# Fitting a nanobody to an acidic face of acyl carrier protein

Acyl carrier protein from Bacillota presents a small, strongly acidic surface, with nonpolar side chains interspersed among the carboxylates. A binder must cover the nonpolar groups without stripping water from charges that it cannot compensate.

Target sequence: MVLEKVIELLAEYKECDSSEIKADSTFDELELDSLDTVDLLMSFEDEFNVQLEMSEEIKTVADIVAVIEKQLA

Starting nanobody (VHH): QVQLVESGGGSVQAGGSLRLSCAASGTIDSIKVMGWFRQAPGKEREGVAALLTSGGYTYYADSVKGRFTVSLDNAKNTVYLQMNSLKPEDTALYYCAALKRPFVRRFRESHVAYWGQGTQVTVSA

Backbone model:
Amino acid sequence: MVLEKVIELLAEYKECDSSEIKADSTFDELELDSLDTVDLLMSFEDEFNVQLEMSEEIKTVADIVAVIEKQLA
Amino acid sequence: QVQLVESGGGSVQAGGSLRLSCAASGTIDSIKVMGWFRQAPGKEREGVAALLTSGGYTYYADSVKGRFTVSLDNAKNTVYLQMNSLKPEDTALYYCAALKRPFVRRFRESHVAYWGQGTQVTVSA
């Protein structure tokens, strides 16, 4: 599912256990800056074959999952 | 599945220039980032320069910014590192690297999928 794959990609990027990442985790809590976010968005686009834009409304893992799911619908 | 073959290393006096080449072969469509790491004696391997193979983004370490240029020849699947204004502290074993994820802006060794054999660059004072 999208959430599980997003968490896997985040864990791969962060080099951490996927259990450390929750749907309500914020990018700030994960210590991800704007450069990290650019790299991660590109990897999500590649994985799901979608186009994603940065938005100030996207603050949590769940937020990005919702955007991806909406584009896949 | 991907092979990386480096060339162009050698010895040069400070202030000189060298150009490294890295030819990629195999399942190269899977490669999202190509770039260079280096390891000086007694130091950890560090990222030097990288590019997104689809274009748009590059990475340069602060210590080489303005002196080194990374570029890609898509027709030959070859990444280059043009090294100008070389300093003795640039002396290192230089490794070509390829990533299967587009992790170019935070260019980290742990994300490397394929490594070249390394080519020595020696810069004398």

Residues are numbered sequentially along each chain, without an antibody numbering scheme. All structures are predicted, and every outcome is computed from them rather than measured.

The site comprises the target's helical residues L9, E12, Y13, L35, D36, V38, D39, L40, M42, S43, D46 and E47, and its loop residues E15 and D33. The starting binder meets it mainly through CDR3 (R101 to H111), with K32 from CDR1 and Y57 from CDR2. Each variant makes one substitution in the current lead, initially the starting design, and is compared with that lead.

## 1. P to G at position 102

Replacing P with G at binder position 102 leaves the modelled interaction essentially unchanged. The CDR3 proline rests against the target's M42 and S43, whereas glycine only grazes D39. Binder R105 gains contact with target V38 and a salt bridge to D39, which may offset the loss. The starting design remains the lead.

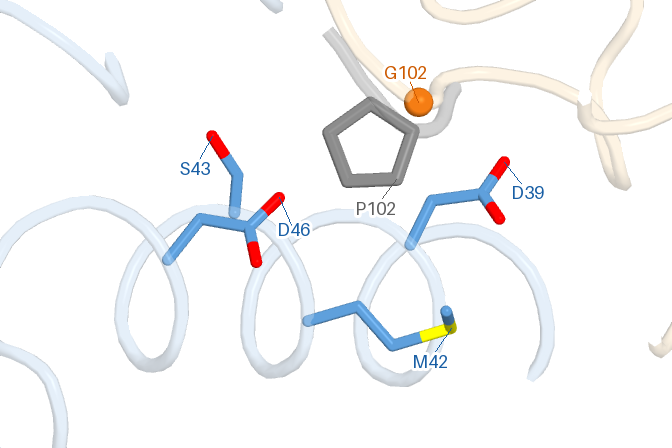
P to G at binder position 102 near target D39, M42, S43 and D46, with the old side chain gray, the new one orange and target residues blue. In every panel, a dashed line is a polar contact in that particular model; the text follows the consensus of the predictions, so the two can differ.

## 2. F to V at position 103

With F changed to V at binder position 103, predicted binding is about the same. Valine keeps the phenylalanine's contacts with target Y13 and D39 but does not reach S43. A smaller nonpolar group apparently suffices to maintain the fit, but the substitution is not retained.

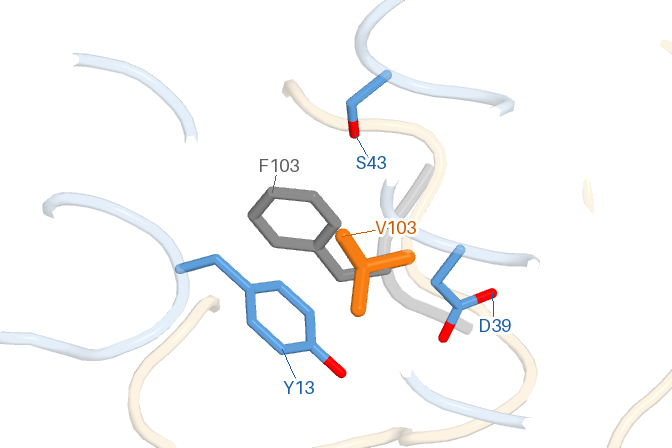
F to V at binder position 103, with target Y13, D39 and S43.

## 3. R to F at position 105

The modelled interaction gets stronger when binder position 105 changes from R to F. Arginine lies along target L35 and D39, while phenylalanine covers L35, V38 and M42 and preserves the backbone hydrogen bond to D39. Despite the target's overall charge, this patch is hydrophobic, which probably explains the preference for a nonpolar ring. This variant becomes the current lead.

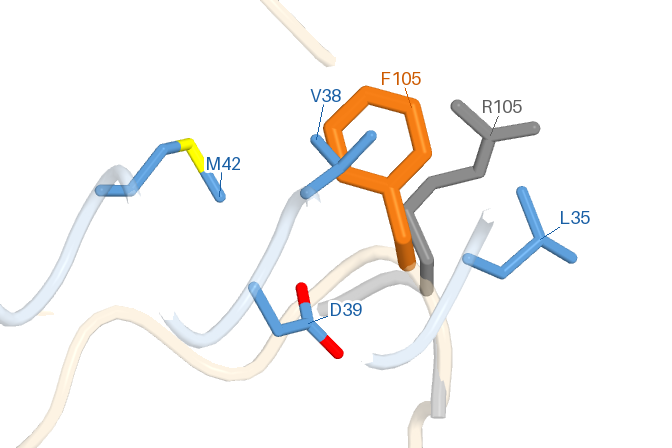
R to F at binder position 105, with target L35, V38, D39 and M42.

## 4. V to M at position 104

The variant with V to M at binder position 104 is predicted to bind more weakly. Both residues hydrogen-bond to target D39 through the backbone, and the longer side chain adds no contact of its own. The contacts do not explain the decline, and valine stays.

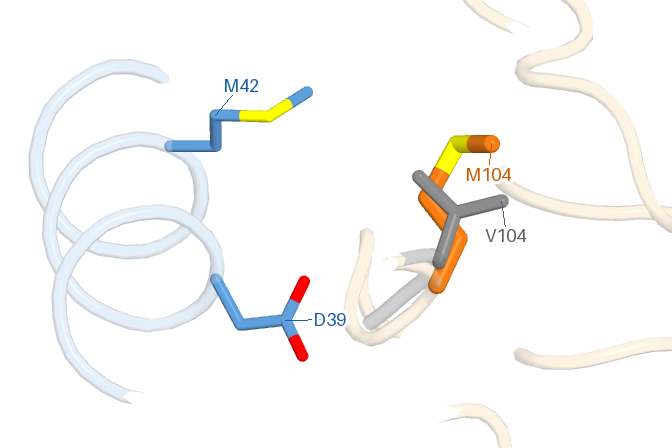
V to M at binder position 104, with target D39 and M42.

## 5. P to A at position 102

Changing P to A at binder position 102 makes the modelled interaction much weaker. Alanine still touches target M42 but loses S43. That alone is an unlikely cause, since glycine gives up both without penalty in the starting design. The loop may need a shape that proline favors and flexible glycine can adopt. Proline is kept.

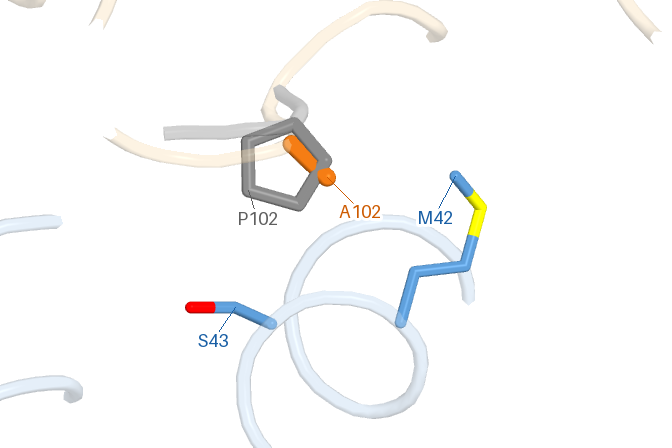
P to A at binder position 102, with target M42 and S43.

## 6. H to F at position 111

An H to F substitution at binder position 111 yields a variant predicted to bind more tightly. Histidine contacts target Y13 and hydrogen-bonds to its backbone. Phenylalanine gives up that bond but lies against both Y13 and E15, suggesting that ring fit matters more here than polarity.

Elsewhere, binder L52 and Y57 gain contact with target M42 as F105 leaves it, so a wider adjustment may contribute. The current lead now carries F105 and F111.

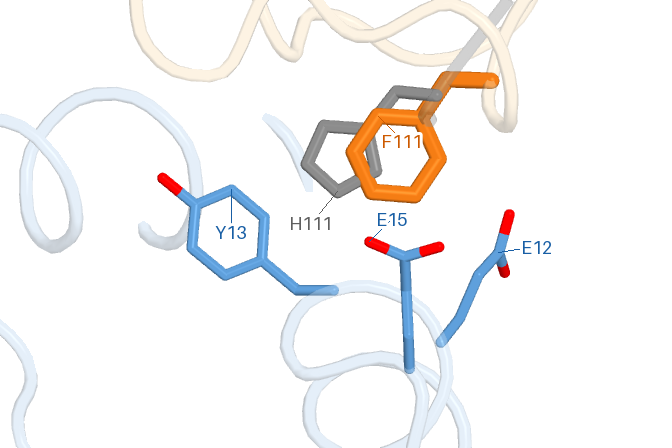
H to F at binder position 111, with target E12, Y13 and E15.

## 7. P to Y at position 102

Binding is predicted to be far weaker after P to Y at binder position 102. Tyrosine keeps contact with target M42 and trades S43 for D46. Like alanine, it has neither proline's constraint nor glycine's freedom, so loop geometry is again a plausible cause. The lead is unchanged.

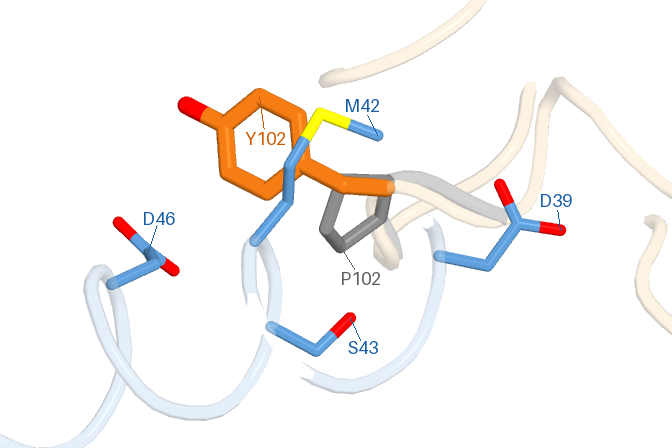
P to Y at binder position 102, with target D39, M42, S43 and D46.

## 8. Y to F at position 57

Y to F at binder position 57 makes no appreciable difference to the modelled interaction. Either ring in this CDR2 position sits against target V38 and M42, so the hydroxyl appears dispensable. The lead keeps tyrosine.

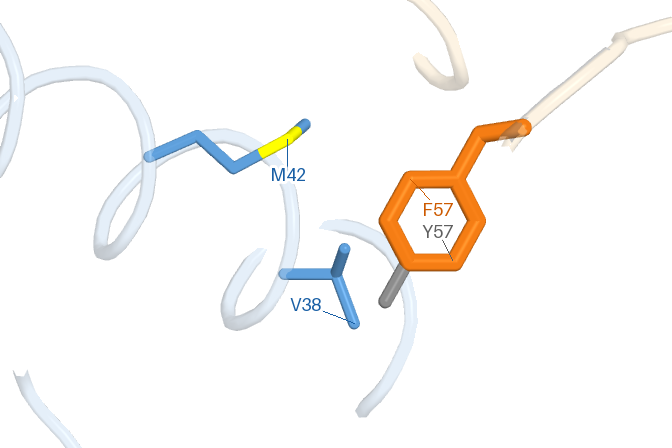
Y to F at binder position 57, with target V38 and M42.

## 9. V to M at position 104

Repeated in the lead that includes F111, V to M at binder position 104 makes the modelled interaction much weaker. The backbone bond to target D39 persists, but binder L52 loses target M42, binder Y57 loses V38, and binder R106 loses its hydrogen bond to the Y13 backbone. Compact, branched valine may help position the surrounding residues, and it is retained.

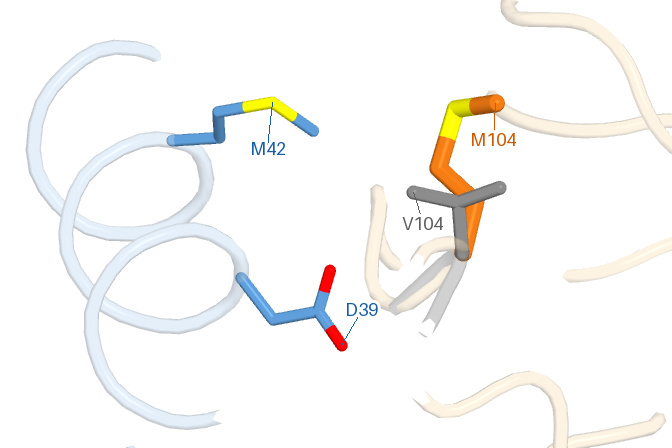
V to M at binder position 104, with target D39 and M42.

## 10. F to L at position 111

With F to L at binder position 111, the nanobody is predicted to bind much more weakly. The ring's contacts with target Y13 and E15 disappear, and leucine merely brushes E12. Hydrophobicity alone seems insufficient without a flat surface to lay against the tyrosine. The variant is set aside.

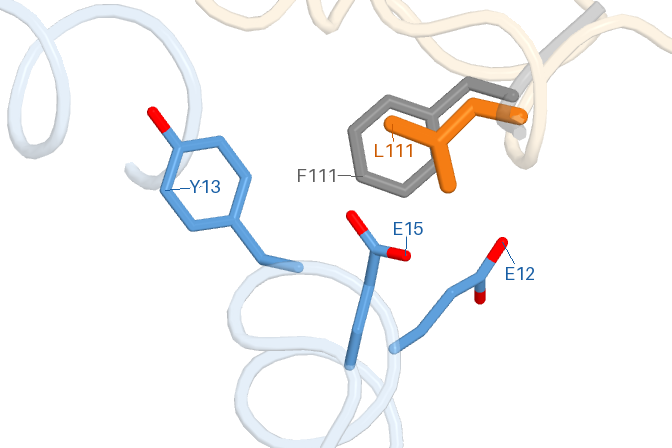
F to L at binder position 111, with target E12, Y13 and E15.

## 11. F to Y at position 105

The F to Y substitution at binder position 105 gives a weaker modelled interaction. Both rings contact target L35, V38 and D39 and keep the backbone bond to D39, so the contacts offer no explanation. One possibility is that the hydroxyl pays a desolvation cost in largely nonpolar surroundings. F105 stays.

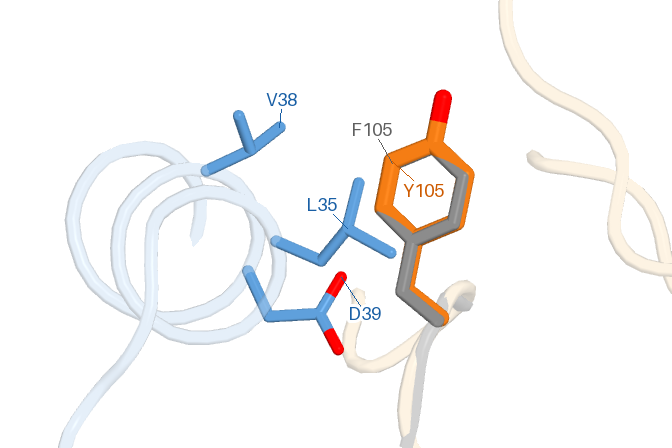
F to Y at binder position 105, with target L35, V38 and D39.

## 12. R to L at position 101

The modelled interaction gets far weaker with R to L at binder position 101. Arginine lies against target E12 and forms salt bridges with E12 and E47, whereas leucine makes only marginal contact with E12. The loss of charge pairing is the likely cause, and arginine is kept.

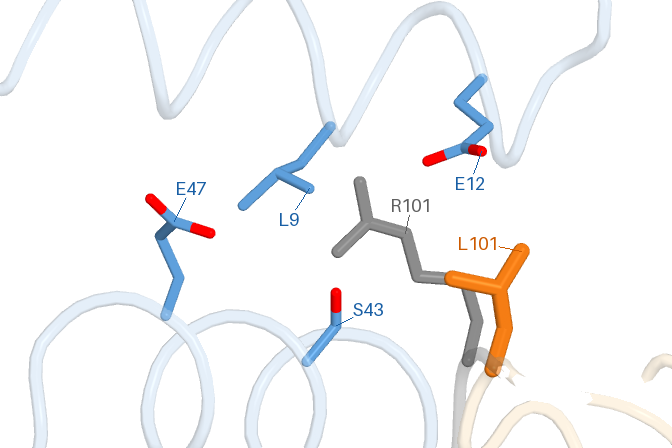
R to L at binder position 101, with target L9, E12, S43 and E47.

## 13. R to Y at position 101

Changing R to Y at binder position 101 produces a variant predicted to bind far more weakly. Tyrosine reaches target E12 and hydrogen-bonds to it, but cannot replace the salt bridges. Together with the leucine result, this suggests that the position needs positive charge. The lead stands.

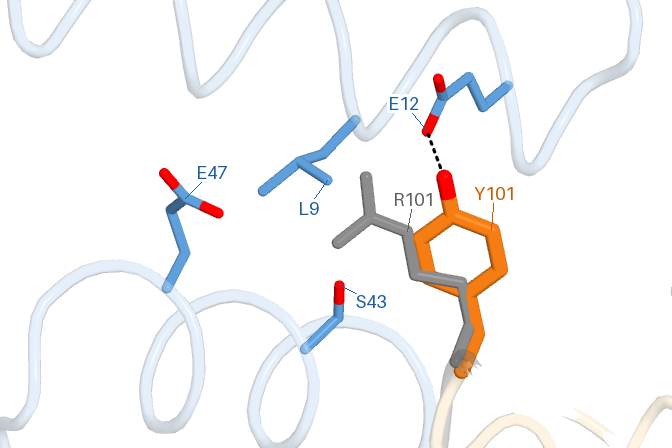
R to Y at binder position 101, with target L9, E12, S43 and E47.

## 14. F to G at position 103

After F to G at binder position 103, the modelled interaction is much weaker. Glycine loses target Y13 and scarcely reaches D39, while binder R108 loses its salt bridge to target E15. Since valine is tolerated in the starting design, the position probably needs enough bulk to span Y13 and D39. Glycine is not adopted.

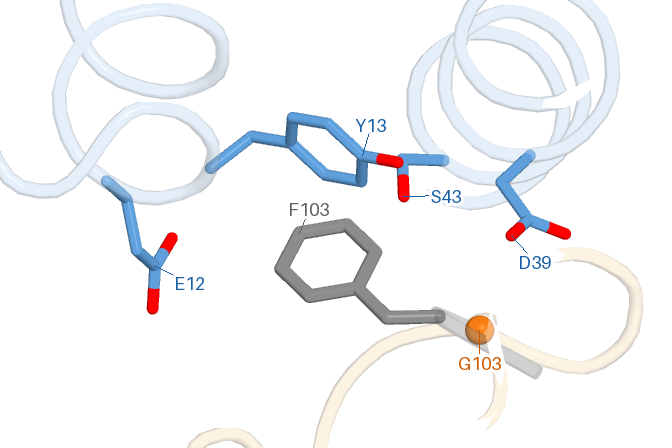
F to G at binder position 103, with target E12, Y13, D39 and S43.

## 15. F to W at position 111

F to W at binder position 111 leads to far weaker predicted binding. Tryptophan retains target Y13 but loses E15, and binder R106 no longer hydrogen-bonds to the Y13 backbone. The larger ring may fit poorly in a space that suits phenylalanine, which remains in the lead.

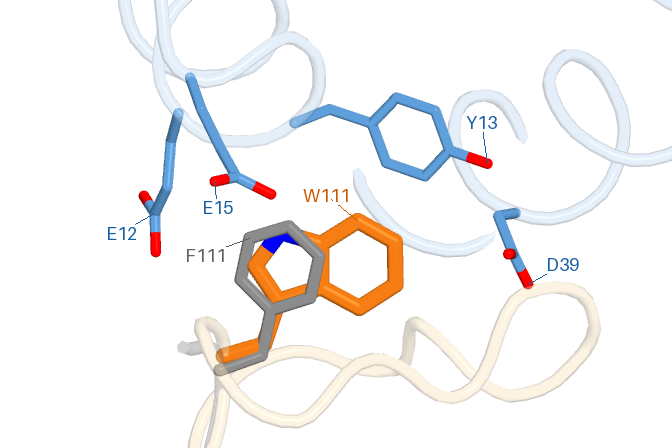
F to W at binder position 111, with target E12, Y13, E15 and D39.

## 16. Y to M at position 57

The variant carrying Y to M at binder position 57 is predicted to bind much more weakly. Methionine leaves target V38 and M42 and meets Q51 instead, in an altered pose. Because phenylalanine is tolerated here, a rigid ring probably helps hold CDR2 against this patch. Y57 is retained.

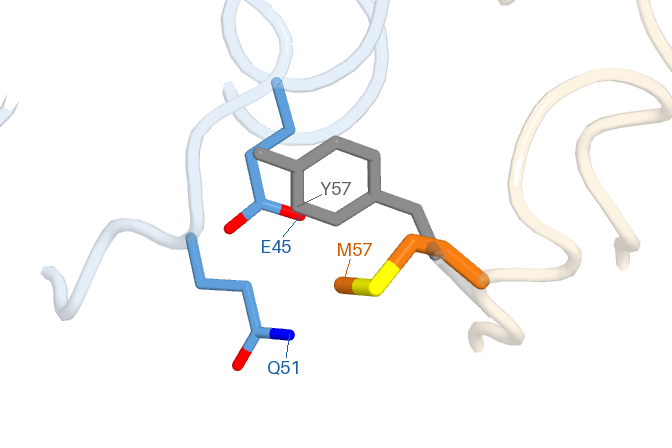
Y to M at binder position 57, with target E45 and Q51 and the old binder superimposed on the new pose.

## 17. F to W at position 103

With F to W at binder position 103, the modelled interaction gets stronger. Tryptophan keeps the contacts with target Y13 and D39, extends to E12 and S43, and forms hydrogen bonds with S43 and the D39 backbone. A broad ring bearing an NH donor plausibly suits this partly polar surface.

Binder R106 also gains salt bridges to target D33 and D36, while binder R101 loses its bridge to E47 but keeps the one to E12. This variant becomes the current lead.

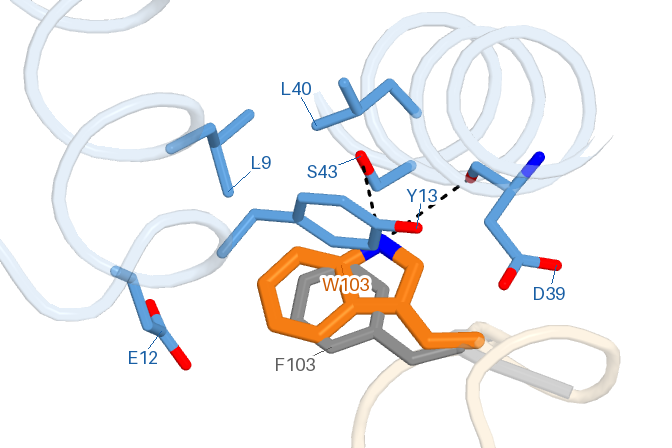
F to W at binder position 103, with target L9, E12, Y13, D39, L40 and S43.

## 18. V to Y at position 104

Predicted binding becomes far weaker on changing V to Y at binder position 104. Tyrosine keeps the backbone bond to target D39 and adds contact with M42, but binder Y57 loses target V38, and binder R108 and F111 lose their links to E15. As with methionine, added bulk may disturb the wider fit. Valine stays.

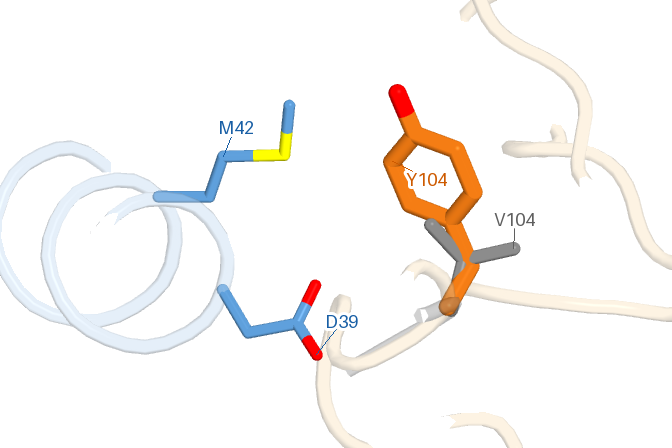
V to Y at binder position 104, with target D39 and M42.

## 19. F to L at position 111

In the lead containing W103, F to L at binder position 111 gives a variant predicted to bind more weakly. Leucine again loses target Y13 and only skims E12 and E15. The penalty is smaller than before but points to the same preference for a ring, and F111 is kept.

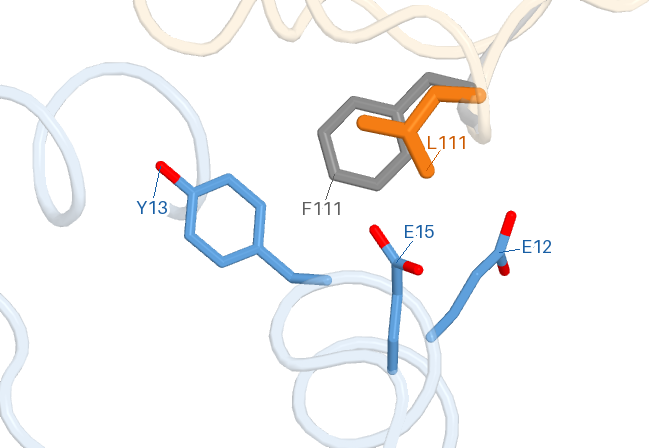
F to L at binder position 111, with target E12, Y13 and E15.

## Final design and site preferences

The best design is variant 17, which combines R to F at position 105, H to F at position 111 and F to W at position 103. Its interface is modelled with confidence, and it is predicted to bind far more tightly than the starting nanobody.

Final sequence: QVQLVESGGGSVQAGGSLRLSCAASGTIDSIKVMGWFRQAPGKEREGVAALLTSGGYTYYADSVKGRFTVSLDNAKNTVYLQMNSLKPEDTALYYCAALKRPWVFRFRESFVAYWGQGTQVTVSA

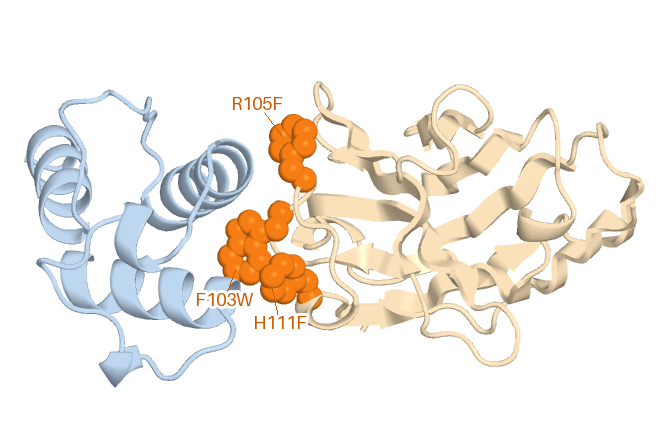
The final complex, with the target pale blue, the binder pale orange and side chains that differ from the start as orange spheres.

The predictions favor aromatic rings matched to each patch: binder W103 between target Y13 and the D39–S43 helix, F105 over L35 and V38, F111 against Y13 and E15, and Y or F at position 57 over V38 and M42. The binder backbone at positions 104 to 106 hydrogen-bonds to target D39, with P102 and V104 probably supporting the loop's shape.

Positive charge is favored at binder position 101, opposite target E12. Binder K32, R106 and R108 also form salt bridges, with target D46, D33 and D36, and E15 respectively, although no variant tests them directly.

The predictions argue against neutralizing binder position 101, placing A or Y at 102, removing the side chain at 103, enlarging 104, or putting charge or a hydroxyl at 105. They also disfavor exchanging the rings at 57 and 111 for the aliphatic chains tried, and enlarging 111 to tryptophan.